The target is threonylcarbamoyl-AMP synthase.

Target sequence: MQTIDSYTASNLLHDGEIIIYPTESIYGIGCDPWNESSVNKIYEIKNRPSNKPMIIVGSDIAQIEKLVDVRSLNRSVIDSWPGHSTWLIPSDKSCPPWLKDAITAKVAIRISEHETVKKLCIDFGKPLISTSANLSEVLPSKDKAEIEKIFSSSIEYIVEGSLGGSESPSIIRDMLTGEIVRS

Starting minibinder: MSEREREIKNLLDAYEEAVENLNADPYIIEYVVEQLGEFGDPEALKRYRELRKRRQRRKAEAAQ

This is the structural model for those sequences.
């Protein structure tokens, strides 16, 4: 597996490639959210059930303007970002169908403060797909060498950088109800 | 017991149910695995690996 910088990753993402990158707590798998083929490939690589959309992570609110109506974001959402909170938000009409829940039409969004994730999104110019770097039922590893061993047959690129210091899962909340969707 | 410890226990209990019931919802199983990995508690990870081995053995036996 080739270790790359964020500038190289941005070019590969635009070409529809899939990357592994460090996040706040564990390694993530990402691609261009608007590339349906790449998104479907991640579901295949992970053997992940596709009935729930993957999280979309951005560097700032401007990056999600094509996914949600940013004028509709409430204070709780805005005040939590950038941060460790993921919000389920009603999708904008322009949001592709493979990025949102087919029943609720909500999309899962987070604005990250992690240095590598921010730089990736900035260099790419768009938000990223974000899902944990693990195979079905296999615990995510925080060891770069183990990640490379698991995914070397399916993913060619891993972005340089350190995991953040987070020791707990991100909280997922529904914007309209405020309810915690998990935990 | 702390809230962190309670959440970890609830995740492990949910997975242990999936060891006993091979028709458990795959989405719940994936969710448990991701959450345990993000918590990163060494004892919880060790317990999860034991349960996963039991589940894989039961799945193999059921397929015979």
């Amino acid at each position: 597996m080739q270790t790359i910088d964020s500038y190289t990753a941005s070019n590969l993402l635009h070409d529809g490639e899939i990357i592994i990158y460090p996040t706040e707590s564990i390694y993530g798998i990402g691609c261009d959210p608007w590339n349906e083929s790449s998104v479907n490939k991640i579901y295949e690589i992970k053997n992940r059930p596709s009935n729930k959309p993957m999280i979309i992570v951005g560097s700032d609110i401007a990056q999600i303007e094509k996914l949600v109506d940013v004028r509709s974001l409430n204070r709780s959402v805005i005040d939590s970002w950038p941060g460790h909170s993921t919000w389920l938000i009603p999708s904008d009409k322009s949001c592709p169908p493979w990025l949102k829940d087919a029943i609720t039409a909500k999309v899962a969004i987070r604005i990250s403060e992690h240095e590598t994730v921010k730089k990736l999104c900035i260099d790419f110019g768009k938000p990223l797909i974000s899902t944990s770097a693990n195979l079905s039922e296999v615990l995510p590893s925080k060891d770069k060498a183990e990640i490379e061993k698991i995914f070397s047959s399916s993913i060619e690129y891993i972005v340089e950088g350190s995991l953040g210091g987070s020791e707990s899962p991100s909280i997922i909340r529904d914007m309209l109800t405020g309810e915690i969707v998990r935990s | 017991m702390s809230e962190r410890e309670r959440e970890i226990k609830n995740l492990l209990d949910a997975y242990e149910e999936a060891v006993e019931n091979l028709n458990a919802d795959p989405y719940i199983i994936e969710y448990v695995v991701e959450q345990l990995g993000e918590f990163g508690d060494p004892e919880a990870l060790k317990r999860y690996r034991e349960l996963r081995k039991r589940r894989q053995r039961r799945k193999a036996e059921a397929a015979q």

Every structure and outcome here is a computational prediction, assessed at the binding interface rather than measured.

The first round changes the binder's arginine 52 to lysine and arginine 55 to phenylalanine. Following these substitutions, the complex shows greatly impaired predicted binding. In the starting design, both arginines reach from helix 3 to the target's Glu137: Arg52 hydrogen-bonds to its backbone, and Arg55 forms a salt bridge with it. The variant cannot be placed reliably, but phenylalanine has no charge to offer a glutamate, which may explain the loss. The starting design remains the parent, the best design so far and the one the next round builds on.

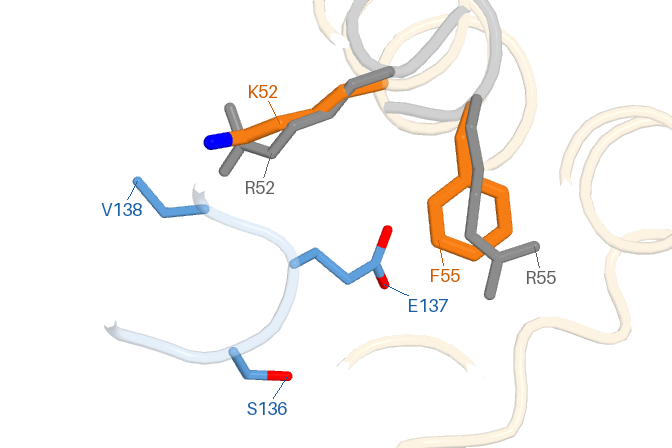
Arginine 52 to lysine and arginine 55 to phenylalanine, overlaid on the parent's pose near target Glu137, with old side chains gray, new ones orange and target residues blue. Only one of the repeated predictions is pictured each time, with dashes for its possible hydrogen bonds; the discussion ignores those that don't recur across predictions.

The second round changes glutamate 30 to leucine and valine 33 to tyrosine. For this binder, the pair is predicted to hinder binding severely. On the parent's helix 2, Glu30 pairs with the target's Arg48, while Val33 rests against target Glu137 and Leu139. No dependable binding geometry emerges for the variant. The lost charge, the bulk of tyrosine or both could be responsible.

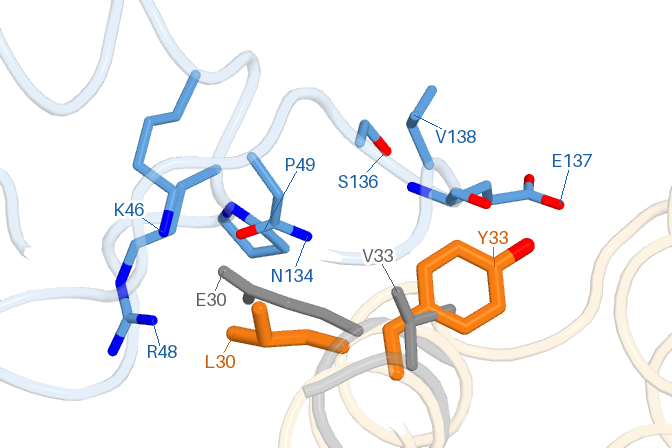
Glutamate 30 to leucine and valine 33 to tyrosine, overlaid on the parent's pose near target Arg48 and Glu137.

Changing arginine 4 to tyrosine and glycine 37 to alanine likely disfavors complex formation, by a large predicted margin. The parent's Arg4, on helix 1, hydrogen-bonds to the backbone of target Glu167. Its Gly37, on helix 2, grazes target Ile26, Leu139, Pro140 and Lys142. Even a methyl group might crowd that spot, but the variant's placement is uncertain and the two effects cannot be separated.

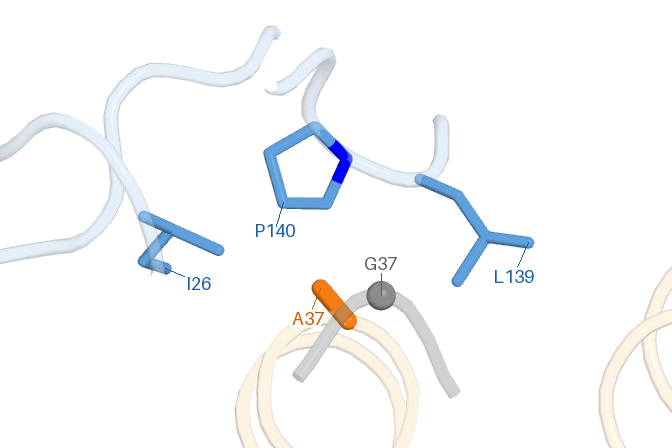
Glycine 37 to alanine, with target Ile26, Leu139 and Pro140.

Round four tries arginine 52 to lysine alone. With this substitution, the binder is expected to track the parent closely, and the parent stays. Lys52 keeps both the packing against target Glu137 and the hydrogen bond to its backbone, so one long, positive side chain apparently stands in for another. That points to Phe55, alone or in combination, as the trouble in round one.

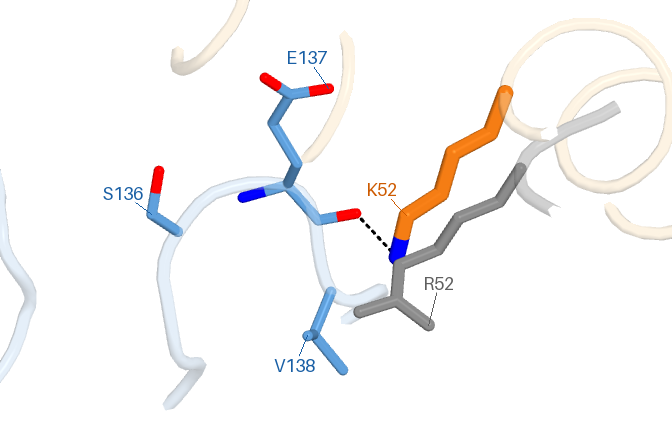
Arginine 52 to lysine, with target Ser136, Glu137 and Val138.

Next come tyrosine 27 to glycine, glutamate 30 to tyrosine, leucine 36 to phenylalanine and phenylalanine 39 to tryptophan, all on helix 2. Following these substitutions, modelled binding is greatly impaired. In the parent, these residues respectively lean on the target's Lys52, pair with its Arg48, brush its Leu139 and cover its Ser168 and Pro169. The variant has no trustworthy pose to inspect. Glu30 is again missing, though a helix-loosening glycine and larger rings are also plausible causes.

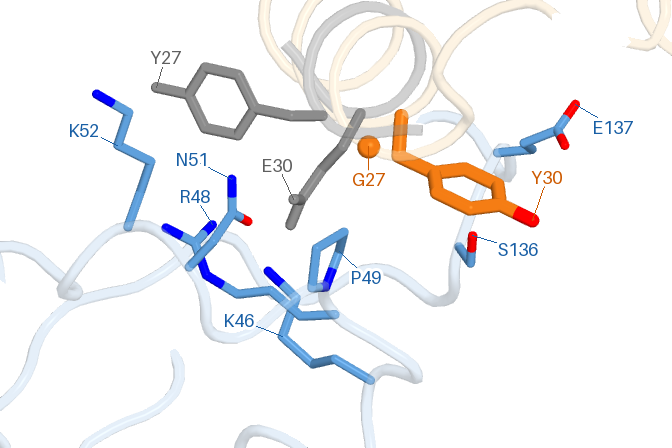
Glutamate 30 to tyrosine and tyrosine 27 to glycine, overlaid on the parent's pose near target Arg48 and Lys52.

Round six changes leucine 45 to asparagine. For this binder, the substitution helps predicted binding, and the variant becomes the parent. Asn45, on helix 3, sits against target Leu139 just as leucine did, while the binder's Val33 gains contact with target Val138. A small polar residue may let the helices settle differently against this loop, but the contacts offer no clear explanation.

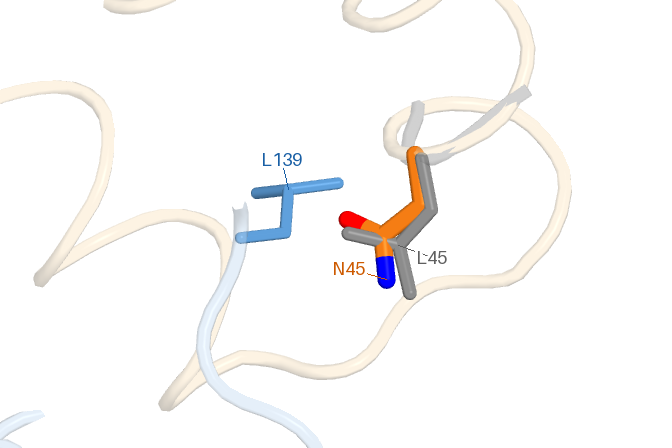
Leucine 45 to asparagine, with target Leu139.

Round seven combines isoleucine 28 to threonine, glutamate 38 to phenylalanine, arginine 49 to leucine and arginine 52 to leucine. The set likely leaves complex formation about unaffected in the model, and it is not kept. The binder's Glu38 hydrogen-bonds with target Ser25, Lys142 and Ser170. Phe38 gives up those bonds and lies against Ser25, Ile26, Lys142, Glu167 and Ser168. Leu49 loses contact with target Leu139, Leu52 only skims target Glu137, and position 28 stays peripheral. The ring's packing may offset the lost polar contacts.

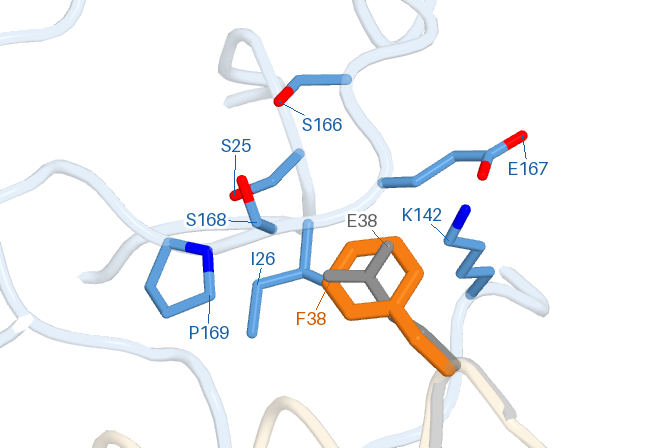
Glutamate 38 to phenylalanine, with the parent overlaid on the new pose near target Ser25, Ile26, Lys142, Glu167 and Ser168.

Round eight changes glutamate 38 to glutamine and lysine 59 to arginine. With both included, the binder is predicted to perform much like the parent, which stays in place. Gln38 is nearly the same shape as glutamate and keeps the same partners. On helix 3, Arg59 forms a salt bridge with target Glu137, which lysine hardly reached. An extra bridge may add little where the binder's Arg55 already supplies one.

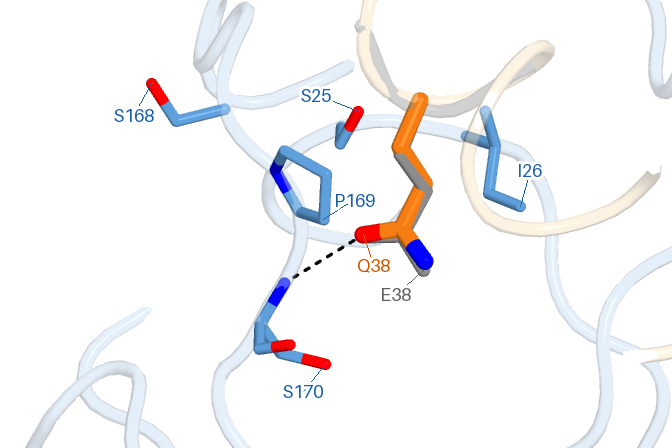
Glutamate 38 to glutamine, with target Ser25, Ile26, Pro169 and Ser170.

Round nine repeats glutamate 38 to glutamine and lysine 59 to arginine, adding tyrosine 27 to phenylalanine and tyrosine 31 to glycine. Together they likely favor complex formation, according to the prediction, and all four pass into the new parent. Gln38 and Arg59 behave as before, and Phe27 still rests on target Lys52. Gly31 makes only glancing contact, but target Arg182 now forms a salt bridge with the binder's Glu34 and packs against its Gln35. In exchange, Glu34 lets go of target Lys46 and Arg48.

Removing the ring at position 31 may make room for Arg182. Comparison with round eight implicates the tyrosine substitutions, though it neither separates them nor shows whether they need the other two.

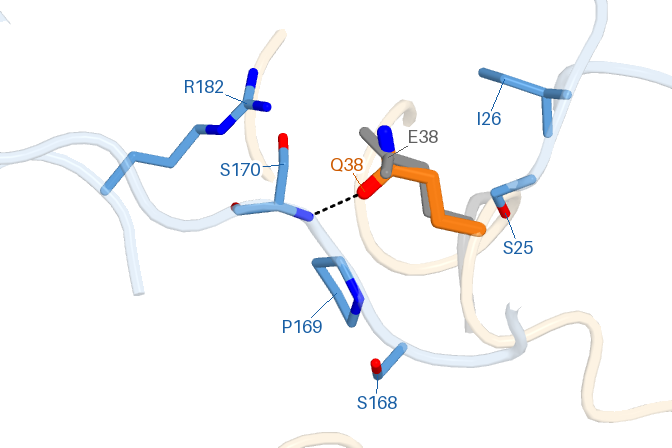
Glutamate 38 to glutamine, with target Ser25, Ile26, Pro169, Ser170 and Arg182.

Following a single substitution, glycine 37 to methionine, the complex shows greatly impaired predicted binding. Glycine lies close to target Ile26, Leu139, Pro140 and Lys142 with no side chain to accommodate. The methionine variant finds no convincing fit, probably because a long side chain holds helix 2 away from these loops.

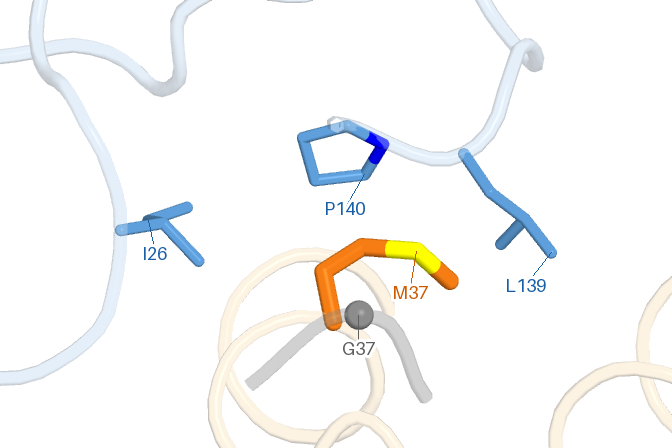
Glycine 37 to methionine, with target Ile26, Leu139 and Pro140.

Round eleven changes phenylalanine 39 to valine and tyrosine 48 to phenylalanine. For this binder, the pair helps computed binding, and both are carried forward. Val39 keeps contact with target Pro169 but releases Ser168. Phe48 stays on target Leu139 and, lacking a hydroxyl, loses the hydrogen bond to the Glu137 backbone.

The gains appear elsewhere in the binder: Arg4 forms a salt bridge with target Glu167, Glu7 meets target Pro169, and Gln35 hydrogen-bonds to the backbone of target Ser183. The smaller valine may let helix 1 approach, although neither substitution is tested alone.

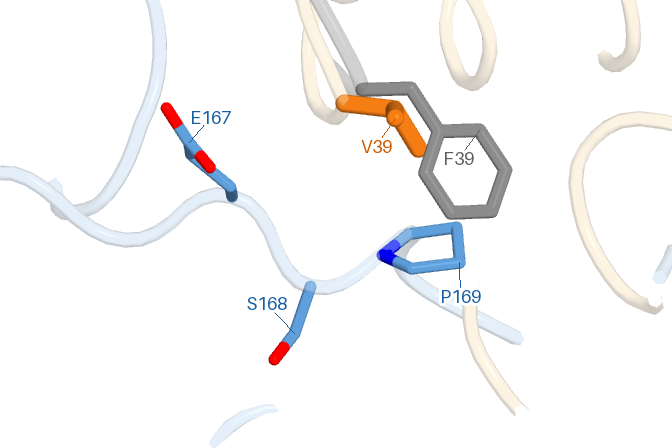
Phenylalanine 39 to valine, with target Glu167, Ser168 and Pro169.

Changing glutamate 7 to glutamine likely leaves predicted complex formation about the same, so the parent is retained. Both side chains lie against target Pro169, suggesting that this helix 1 contact depends more on shape than on charge.

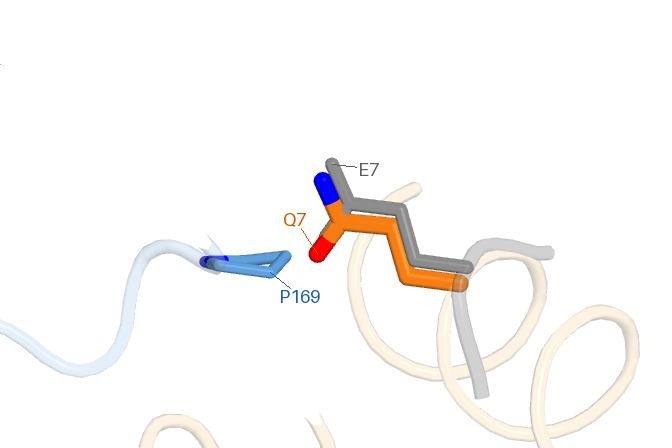
Glutamate 7 to glutamine, with target Pro169.

Round thirteen brings glutamate 3 to leucine, glutamine 35 to glutamate, glycine 37 to alanine and asparagine 45 to glutamate. As long as this set is included, the binder is expected to fall far short of the parent. Position 3 makes no lasting contact either way, and Glu45 still touches target Leu139. Glu35 loses the hydrogen bonds to the backbones of target Ser170 and Ser183, plausibly because it lacks glutamine's donor group. Ala37 now presses on target Leu139 and Pro140, and the binder's Arg4 and Glu7 lose their recent gains. Crowding at position 37 would fit rounds three and ten, but it may be only part of the cause.

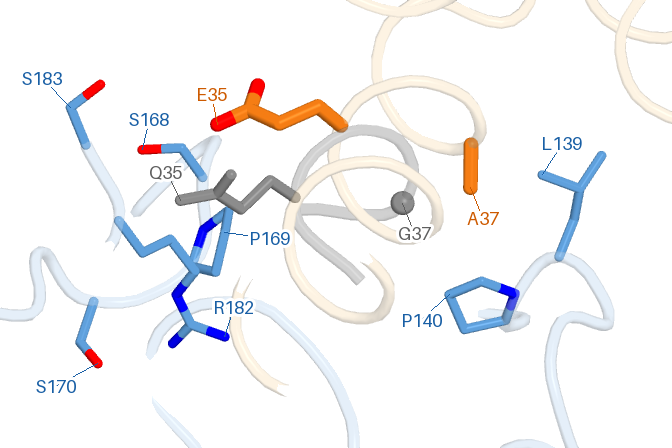
Glutamine 35 to glutamate and glycine 37 to alanine, with target Leu139, Pro140, Ser170 and Ser183.

Following isoleucine 29 to valine and glutamate 30 to aspartate, the complex shows impaired binding in the prediction. Each substitution trims one carbon from a helix 2 side chain. Val29 still meets target Glu137. Asp30 keeps the salt bridge with target Arg48, but loses the packing against it and the parent's bridge to target Arg182. The contacts of binder Arg4 with Glu167 and Glu7 with Pro169 also disappear. Reach, as well as charge, may matter at position 30.

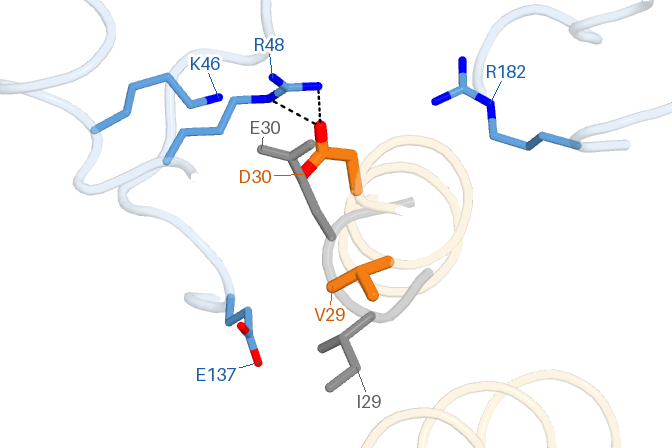
Glutamate 30 to aspartate and isoleucine 29 to valine, with target Arg48, Glu137 and Arg182.

Round fifteen changes leucine 11 to arginine on helix 1. For this binder, the substitution is predicted to hinder binding sharply. Leucine only brushes target Ser183, whereas arginine hydrogen-bonds to its backbone. However, the binder's Glu7, Phe27 and Glu34 lose their packing against target Pro169, Lys52 and Ser132 respectively, while its Pro26 moves onto target Arg48 and Lys52. The long, charged side chain seems to shift the binder, at a cost that the new bond cannot repay.

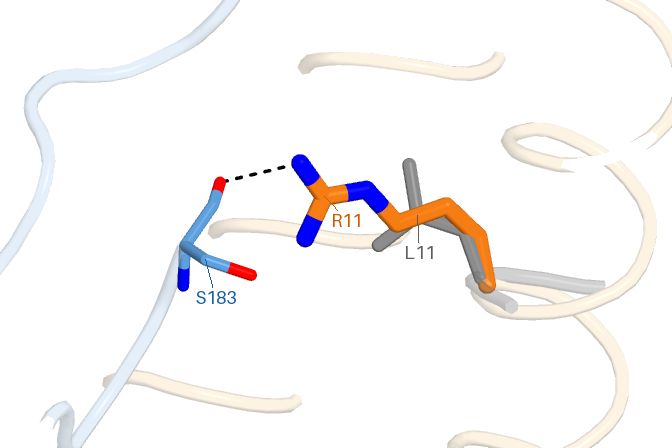
Leucine 11 to arginine, with target Ser183.

The best design overall comes from round eleven and is predicted to bind far better than the start. It carries Phe27, Gly31, Gln38, Val39, Asn45, Phe48 and Arg59.

Final sequence: MSEREREIKNLLDAYEEAVENLNADPFIIEGVVEQLGQVGDPEANKRFRELRKRRQRRRAEAAQ

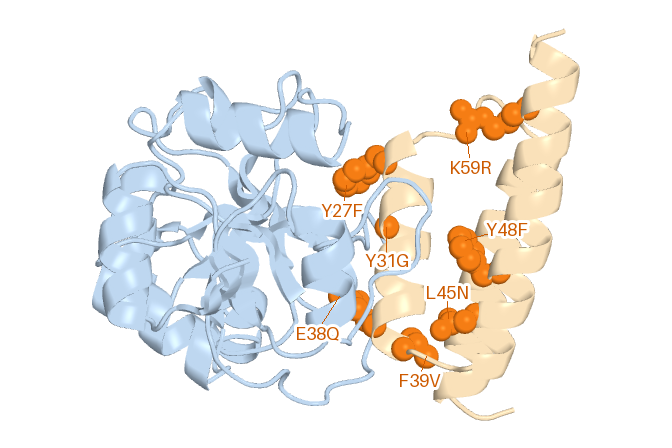
The whole final complex, with the target pale blue, the binder pale orange and the side chains that differ from the start as orange spheres.

Against this target, the predictions favor a binder whose helix 2 lies close to the surface. That means glycine at 37, full-length glutamates at 30 and 34 for the basic patch of target Arg48 and Arg182, and glutamine at 35 to bond with the target backbone. Position 38 accepts glutamine or glutamate. Phe27, Gly31, Val39 and Phe48 are favored within their groups, which suggests that trimming side chains can improve the fit.

The predictions also favor surrounding target Glu137 with hydrogen-bond donors and positive charge, from binder positions 15, 52, 55 and 59, while Val33, Asn45 and Phe48 cover target Leu139. On helix 1, Arg4 pairs with target Glu167, and either glutamate or glutamine at 7 suits target Pro169. The clearest things to avoid are added bulk at 37 and arginine at 11. Evidence from combined substitutions also argues against shortening or neutralizing Glu30, placing an acid at 35, or trading Arg55 for an aromatic ring.